Interviewer: The target is endoribonuclease YbeY from Xylella fastidiosa.

Target sequence: MTRGPIFLNVGISYGLPRTKLPAAVSFRKWVAATLQGRIRKADLAIRIVDEKEGRALNYHYRNKDYATNVLSFPAQLPEPFPKALKIPLLGDIVMCAPVIAREATEQGKSLSAHYAHLTVHGTLHLLGWNHEDHQEADAMEQLEREILANLGISDPYLGEY

Starting minibinder: GGDLAFRIFQQARFARLFSEAAAEDGDPHGARVLAEAEDVLAEALDEVDDDEERTARLLRREFARLERDPENGPLLRAFRDQLFAR

Structure prediction before any mutation:
Amino acid sequence: MTRGPIFLNVGISYGLPRTKLPAAVSFRKWVAATLQGRIRKADLAIRIVDEKEGRALNYHYRNKDYATNVLSFPAQLPEPFPKALKIPLLGDIVMCAPVIAREATEQGKSLSAHYAHLTVHGTLHLLGWNHEDHQEADAMEQLEREILANLGISDPYLGEY
Amino acid sequence: GGDLAFRIFQQARFARLFSEAAAEDGDPHGARVLAEAEDVLAEALDEVDDDEERTARLLRREFARLERDPENGPLLRAFRDQLFAR
């Protein structure tokens, strides 16, 4: 039975006031739950952004001129890598706080549960999971349900059958 | 525009990781140069929301100086390129 990560570094950057946003420890917990049984060492960063920055990032990287809830950026380290850098750098997750808050209200979810789901979702993307076709989407969603259930969080896809 | 804060955040983290790796690899000079790069980026992150264009000019100037390092110049140039990539 594989244990959780031996070493997990999750850097959290808040691009807006933190008063209504999850604490850094919550993001670390949700990432750790996603990595359990899959990877033992990881470095990952999460930046929480306002709608202006979220829109700019989505436009720059996806050519879409609106803010989306979560963007995942697999790591692209400059080469050559130092010999001593032995920790897998997974990449970065950007989460747009106003979009996430709006979605949580519209879907009748607690803000914390919606952030947890989107953090799990974004972390799975950095691990190479995808949802571009029905089989990939079904597999990824089932894995998200399992991870969230272990965190004590309700099925985020309830009512979509 | 508008995404420089995120790129500064990314590159500061990379500079820290590479500085730590250089120290562990017995390269105290590389560790110091990369730690200085991290310091420049951390200060820029504090200021970028106030004046993005001024912050970008400062970063270009500081990295032009840092890139003169004979051993680490190519790496520091790669960081600068990722900061300002399109």
């Amino acid at each position: 039975m594989t244990r959780g990560p031996i070493f997990l570094n999750v850097g959290i950057s808040y691009g807006l006031p933190r008063t209504k946003l999850p604490a850094a420890v919550s993001f670390r917990k949700w990432v750790a739950a996603t990595l359990q049984g899959r990877i033992r060492k990881a470095d990952l960063a999460i930046r929480i952004v306002d709608e202006k920055e979220g829109r700019a990032l989505n436009y720059h990287y996806r050519n879409k001129d609106y803010a989306t809830n979560v963007l995942s950026f697999p790591a692209q380290l400059p080469e050559p890598f130092p010999k001593a850098l032995k920790i897998p750098l997974l990449g970065d997750i950007v989460m747009c706080a106003p979009v996430i808050a709006r979605e949580a209200t519209e879907q009748g979810k607690s803000l914390s549960a919606h952030y947890a789901h989107l953090t799990v979702h974004g972390t799975l993307h950095l691990l190479g999971w995808n949802h571009e076709d029905h089989q990939e989407a079904d597999a990824m969603e089932q894995l998200e349900r399992e991870i969230l259930a272990n965190l004590g969080i309700s099925d985020p896809y309830l009512g979509e059958y | 525009g508008g995404d420089l804060a995120f790129r500064i955040f990314q590159q500061a983290r990379f500079a820290r990781l590479f500085s730590e790796a250089a120290a562990e690899d017995g390269d105290p000079h590389g560790a110091r140069v990369l730690a200085e790069a991290e310091d420049v980026l951390a200060e820029a992150l504090d200021e970028v929301d106030d004046d993005e264009e001024r912050t970008a000019r400062l970063l270009r100037r500081e990295f032009a100086r840092l890139e003169r390092d004979p051993e680490n110049g190519p790496l520091l140039r790669a960081f600068r390129d990722q900061l300002f990539a399109r």

Designer: All the structures and binding outcomes we discuss are computed predictions, not measurements.

Interviewer: The first round changes binder Phe9 to Gln. Is binding better or worse?

Designer: Neither, it's predicted to be about the same, so the starting design remains our baseline. Phe9, on helix 1, lies against the target's Ser13, Ala45 and Arg47. Gln trades that packing for a hydrogen bond to Arg47, apparently an even exchange.

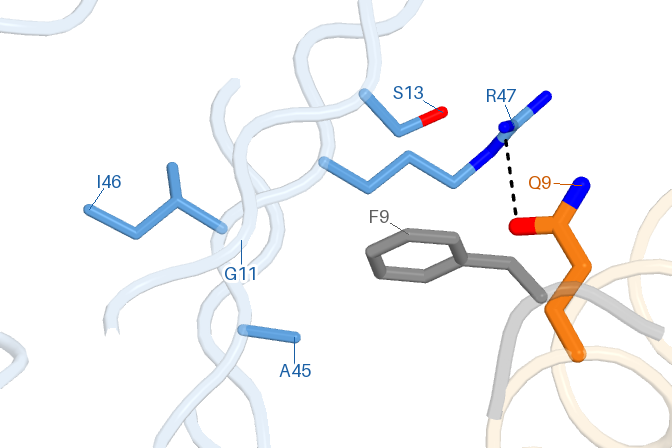
Binder Phe9 to Gln, with the old side chain gray, the new one orange, and target residues including Ser13, Ala45 and Arg47 blue. Each close-up shows one of several predicted models, with close polar atoms joined by dashes; only those that persist from model to model count as bonds in the text.

Interviewer: Does binder Asp3 to Pro hurt or help?

Designer: It helps predicted binding and becomes the baseline. Asp3 touches only the target's Leu57, whereas Pro also reaches His60 and Tyr61. Proline often suits the start of a helix, as here, and its nonpolar ring probably matches this patch better than a charged group.

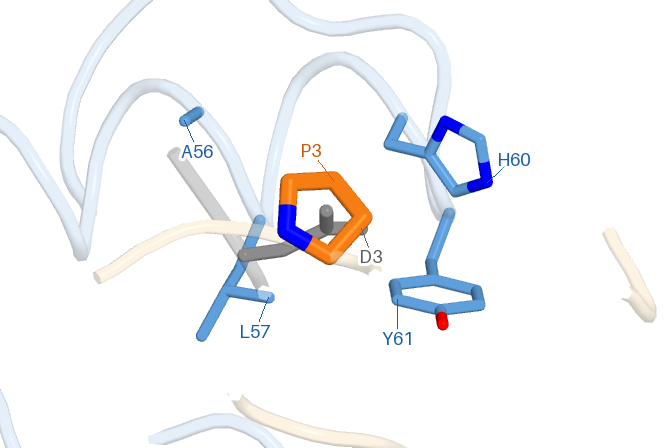
Binder Asp3 to Pro, beside target Ala56, Leu57, His60 and Tyr61.

Interviewer: Would binder Phe9 to Met strengthen the grip?

Designer: Yes, modelled binding strengthens, and the mutation carries forward. In the baseline, Phe9 rests on the target's Ser13 and Ala45; Met settles against Arg47 instead. A flexible, nonpolar chain may fit along arginine more easily than a rigid ring.

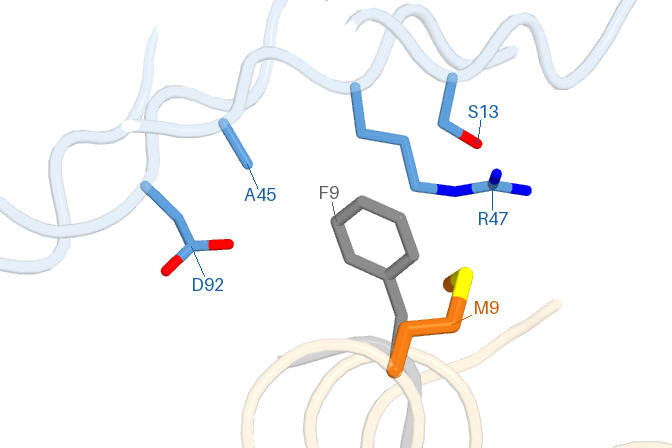
Binder Phe9 to Met, with target Ser13, Ala45, Arg47 and Asp92.

Interviewer: Would you expect binder Pro3 to Val to loosen the hold?

Designer: Yes, it's predicted to loosen, so Pro stays. Here Pro3 contacts the target's Ala56, Leu57, His60 and Tyr61, with a backbone hydrogen bond to Tyr61. Val keeps only His60, suggesting that shape matters beyond simply being nonpolar.

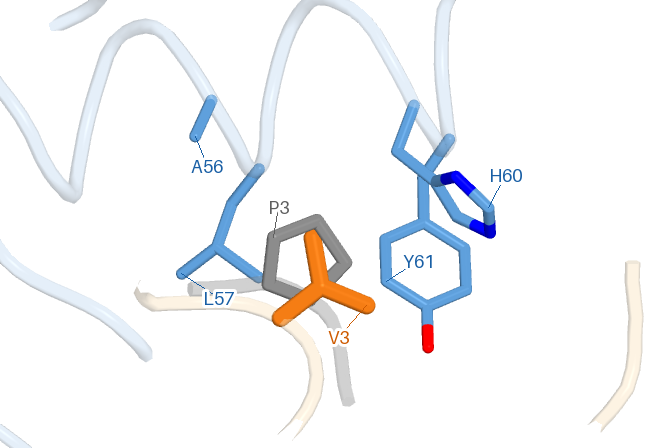
Binder Pro3 to Val, near target Ala56, Leu57, His60 and Tyr61.

Interviewer: Suppose I'm considering ordering the binder with Leu45 to Phe and Phe79 to Met. Is it better or worse than the baseline?

Designer: Better; predicted binding improves, and both mutations are kept. On helix 2, Phe45 just grazes the target's Arg47, where Leu had no lasting contact. On helix 4, Met79 meets target Pro78, as Phe did. Binder Phe14 and Phe18 also gain contact with Pro78, although binder Pro3 loses target Ala56 and Tyr61. The fit around Pro78 may improve, but neither mutation can be credited alone.

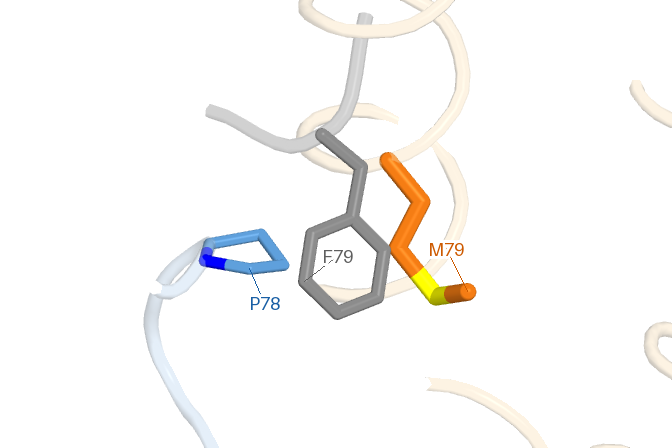
Binder Phe79 to Met, beside target Pro78.

Interviewer: Do binder Arg16 to Tyr and Phe18 to Leu together hurt or help?

Designer: They hurt in the prediction, and neither is kept. On helix 1, Phe18 nestles among the target's Leu77, Pro78, Phe81, Pro82 and Leu85. Leu retains only Phe81 and adds Ile87. Tyr16 loses arginine's faint contact with target Asp43. Poorer filling of the hydrophobic loop is a plausible cause, though the paired mutations leave that open.

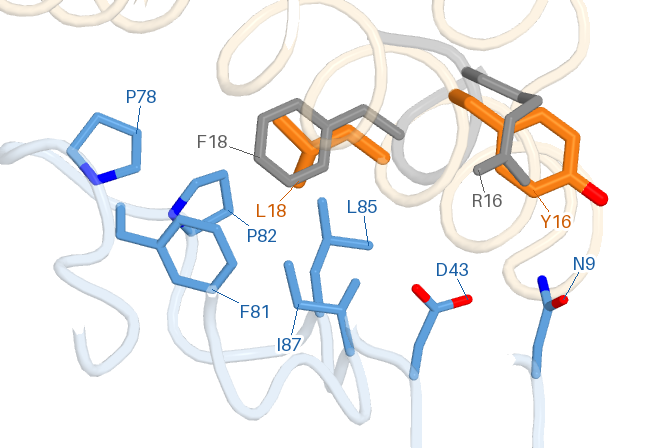
Binder Arg16 to Tyr and Phe18 to Leu, with target residues including Asp43, Pro78, Phe81 and Ile87.

Interviewer: Would binder Phe6 to Tyr give a stronger grip?

Designer: No, the computed grip weakens, so Phe stays. Either ring reaches from helix 1 to the target's Leu57, Tyr61, Phe73, Asp92 and Val94. Tyr adds a hydrogen bond to Asp92, while binder Gln10 stops packing there. Burying a hydroxyl in this largely hydrophobic pocket may cost more than the bond repays.

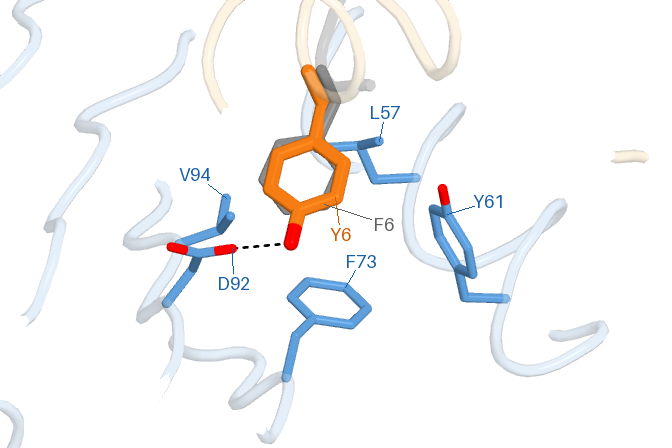
Binder Phe6 to Tyr, among target Leu57, Tyr61, Phe73, Asp92 and Val94.

Interviewer: Would binder Phe14 to Tyr loosen the hold?

Designer: No, the predicted hold is essentially unchanged, and the baseline keeps Phe. Both rings extend from helix 1 onto the target's Leu77, Pro78 and Leu89. This site seems to tolerate a hydroxyl when the aromatic packing survives.

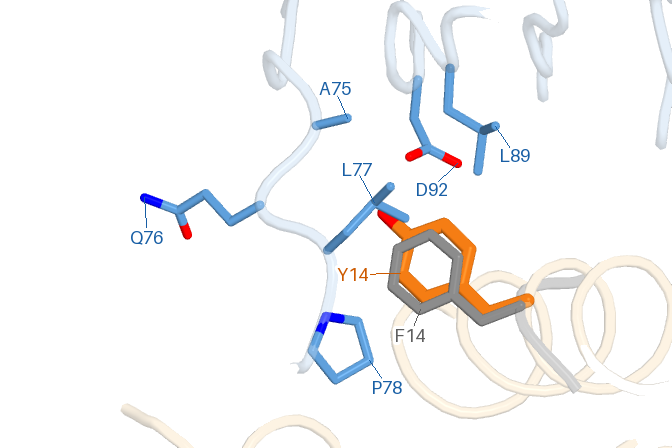
Binder Phe14 to Tyr, with target residues including Leu77, Pro78 and Leu89.

Interviewer: Is the binder better or worse with Gln82 to Trp?

Designer: Far worse; predicted binding drops sharply, so Gln stays. From helix 4, Gln82 hydrogen-bonds to the backbone of target Gln76 and touches Pro78. Trp merely leans on Gln76, and binder Asp25 loses its bond to the backbone of target Lys83. The bulky ring probably disturbs how this loop sits.

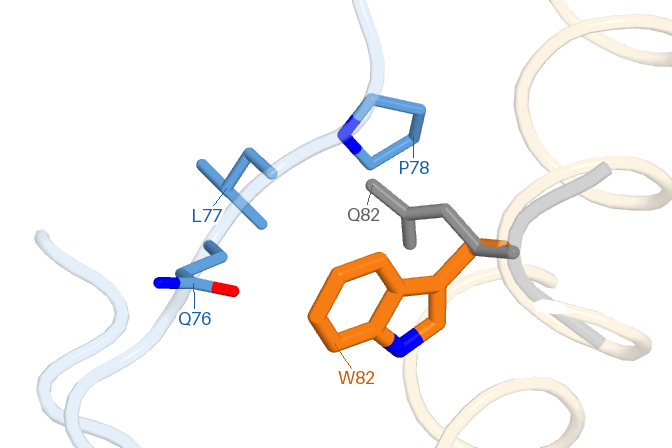
Binder Gln82 to Trp, beside target Gln76, Leu77 and Pro78.

Interviewer: Tell me whether binder Gly1 to Met with Ala21 to Gln hurts or helps.

Designer: The pair hurts predicted binding badly and is dropped. At the binder's tip, Met1 rests on target Glu53, which Gly only brushes. On helix 1, Ala21 tucks against the target's Pro82, Ala84 and Leu85; Gln exchanges that for a hydrogen bond to the Lys86 backbone. Binder Asp25 also loses its bonds to that loop. Crowding at position 21 seems likely, but this round doesn't isolate it.

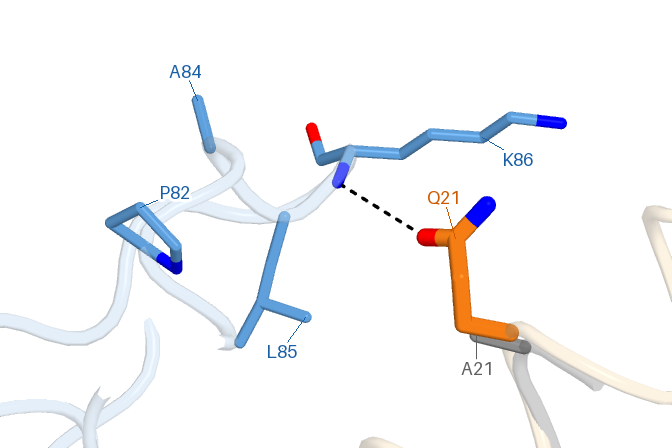
Binder Ala21 to Gln, near target Pro82, Ala84, Leu85 and Lys86.

Interviewer: Would binder Met9 to Val strengthen binding?

Designer: No, it weakens the modelled grip, and Met remains. Val loses the packing against target Arg47 and scarcely reaches Ser13. It is probably too short, and branching near the backbone also tends to suit helices poorly.

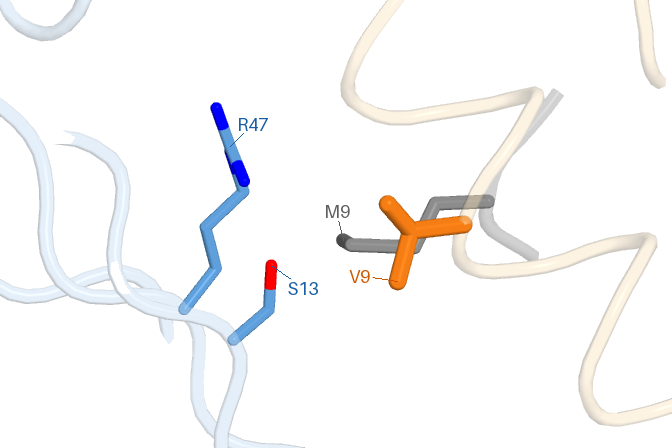
Binder Met9 to Val, with target Ser13 and Arg47.

Interviewer: Would you expect binder Phe6 to Val plus Arg16 to Tyr to loosen the hold?

Designer: Yes, the predicted hold loosens greatly, and neither carries forward. The variant can't be placed reliably on the target, so there are no new contacts to interpret. Baseline Phe6 fills a pocket while Arg16 only skims target Asp43, so I suspect the missing ring, though the effects aren't separated.

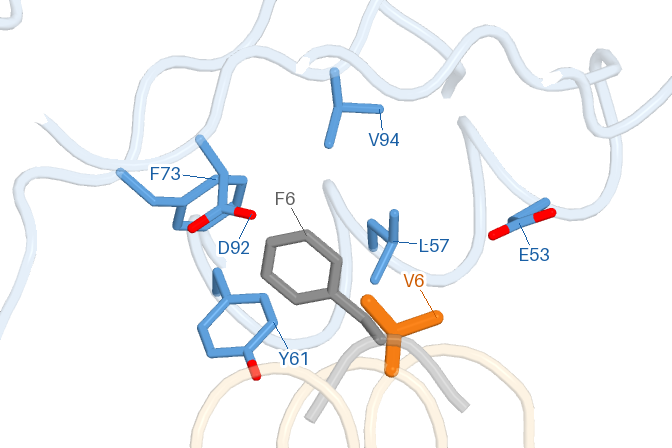
Binder Phe6 to Val, overlaid on the earlier design's pose, with target residues including Leu57, Tyr61, Phe73 and Val94.

Interviewer: How does binder Ala21 to Gly compare with the baseline?

Designer: Worse; computed binding drops, so Ala stays. Without its methyl group, the position loses steady contact with the target's Pro82, Ala84 and Leu85, and binder Asp25 loses its bonds to the loop backbone. Glycine may both leave a gap and make the helix less stable.

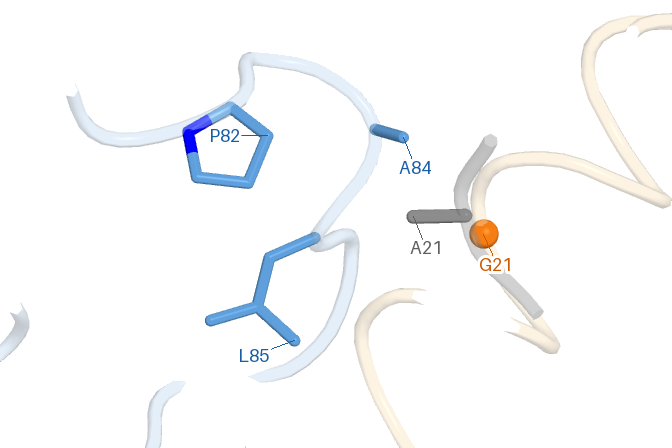
Binder Ala21 to Gly, beside target Pro82, Ala84 and Leu85.

Interviewer: Does binder Gly2 to Ser help or hurt?

Designer: Neither, by the prediction, and the baseline stands. Both residues sit just before helix 1 and make only glancing contact with the target's Glu53 and Leu57, so little seems to depend on this swap.

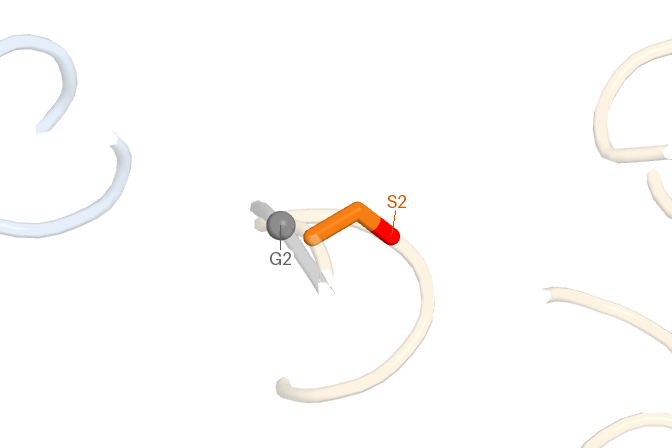
Binder Gly2 to Ser, with no target residue close enough to be drawn.

Interviewer: Would binder Gly1 to Asn with Met9 to Trp strengthen the grip?

Designer: No, the grip is predicted to weaken, so both are left behind. Asn1 loses the marginal contact with target Glu53. Trp9 keeps target Arg47 and spreads over Ser13, Ala45, Ile46 and Asp92, while binder Gln10 loses its packing on Asp92. Broader contact needn't mean a better fit, but the contacts don't clearly explain this result or single out either mutation.

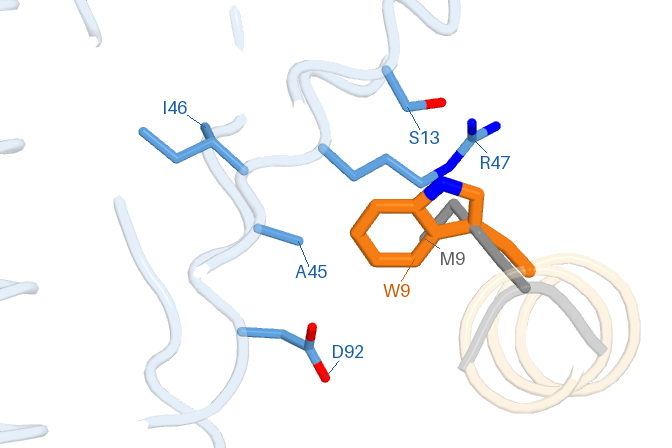
Binder Met9 to Trp, with target Ser13, Ala45, Ile46, Arg47 and Asp92.

Interviewer: Should binder Phe14 to Asp loosen the hold?

Designer: Yes, the modelled hold loosens, and Phe is retained. Asp hardly reaches the target's Leu77, Pro78 and Leu89, which the ring covers, and binder Arg13 loses its salt bridge to target Asp43. Since Tyr is tolerated, this patch appears to prefer a broad ring to a short, charged group.

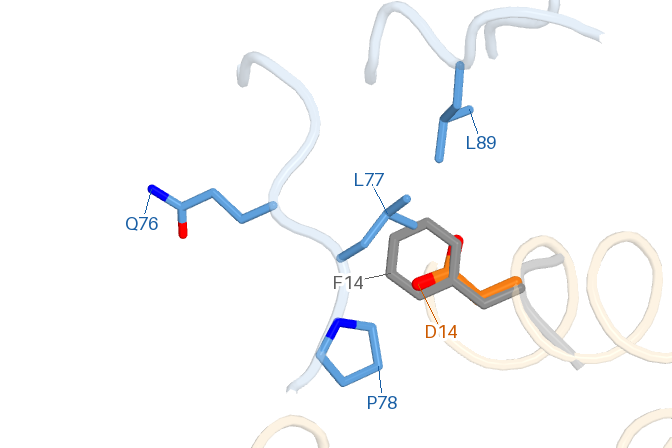
Binder Phe14 to Asp, near target Gln76, Leu77, Pro78 and Leu89.

Interviewer: If I order the binder with Ala78 to Tyr, should I expect better or worse binding?

Designer: Worse; expected binding falls, so Ala stays. Binder Ala78, on helix 4, touches target Pro78. Tyr keeps that contact and hydrogen-bonds to the backbone of target Gln76. However, binder Phe14 loses target Leu89, and binder Phe18 loses target Leu77 and Pro78. The added bulk may push the loop away from helix 1.

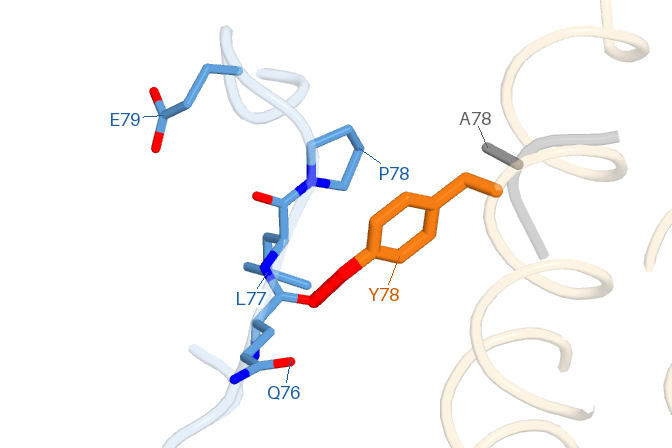
Binder Ala78 to Tyr, beside target Gln76, Leu77, Pro78 and Glu79.

Interviewer: Which design comes out best overall?

Designer: The one combining Asp3 to Pro, Phe9 to Met, Leu45 to Phe and Phe79 to Met. It is predicted to bind far better than the start, with a confidently modelled interface.

Its sequence: GGPLAFRIMQQARFARLFSEAAAEDGDPHGARVLAEAEDVLAEAFDEVDDDEERTARLLRREFARLERDPENGPLLRAMRDQLFAR

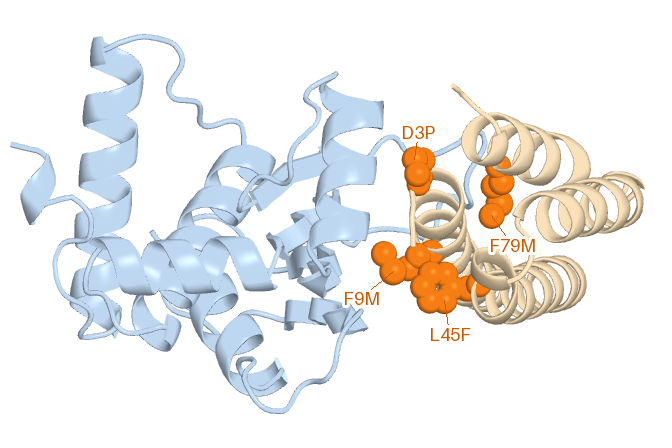
The whole final complex, with the target pale blue, the binder pale orange, and side chains that differ from the start as orange spheres.

Interviewer: What does this target want from a binder?

Designer: The predictions favor a closely fitted, largely hydrophobic face on helix 1. That means Pro3 by target His60, Phe6 in the pocket around target Phe73, and a flexible, nonpolar Met9 along target Arg47. Aromatic rings at binder positions 14 and 18 and a small Ala21 suit the target loop from Leu77 to Leu89. Helix 4 supports them, with Leu75, Ala78 and Met79 around target Pro78.

Polar contacts complete the modelled interface. Binder Arg13 forms salt bridges with target Asp43 and Asp92, binder Gln10 bonds to that same Asp92, and binder Asp25 and Gln82 hold the loop's backbone. Of these binder residues, only Gln82 is varied here.

The predictions argue against a hydroxyl on the binder's ring at 6, Val at 3 or 9, a short acid at 14, Gly or possibly a longer side chain at 21, and bulky rings at 78 or 82. They favor preserving the hydrophobic fit over adding a hydrogen bond that disturbs it.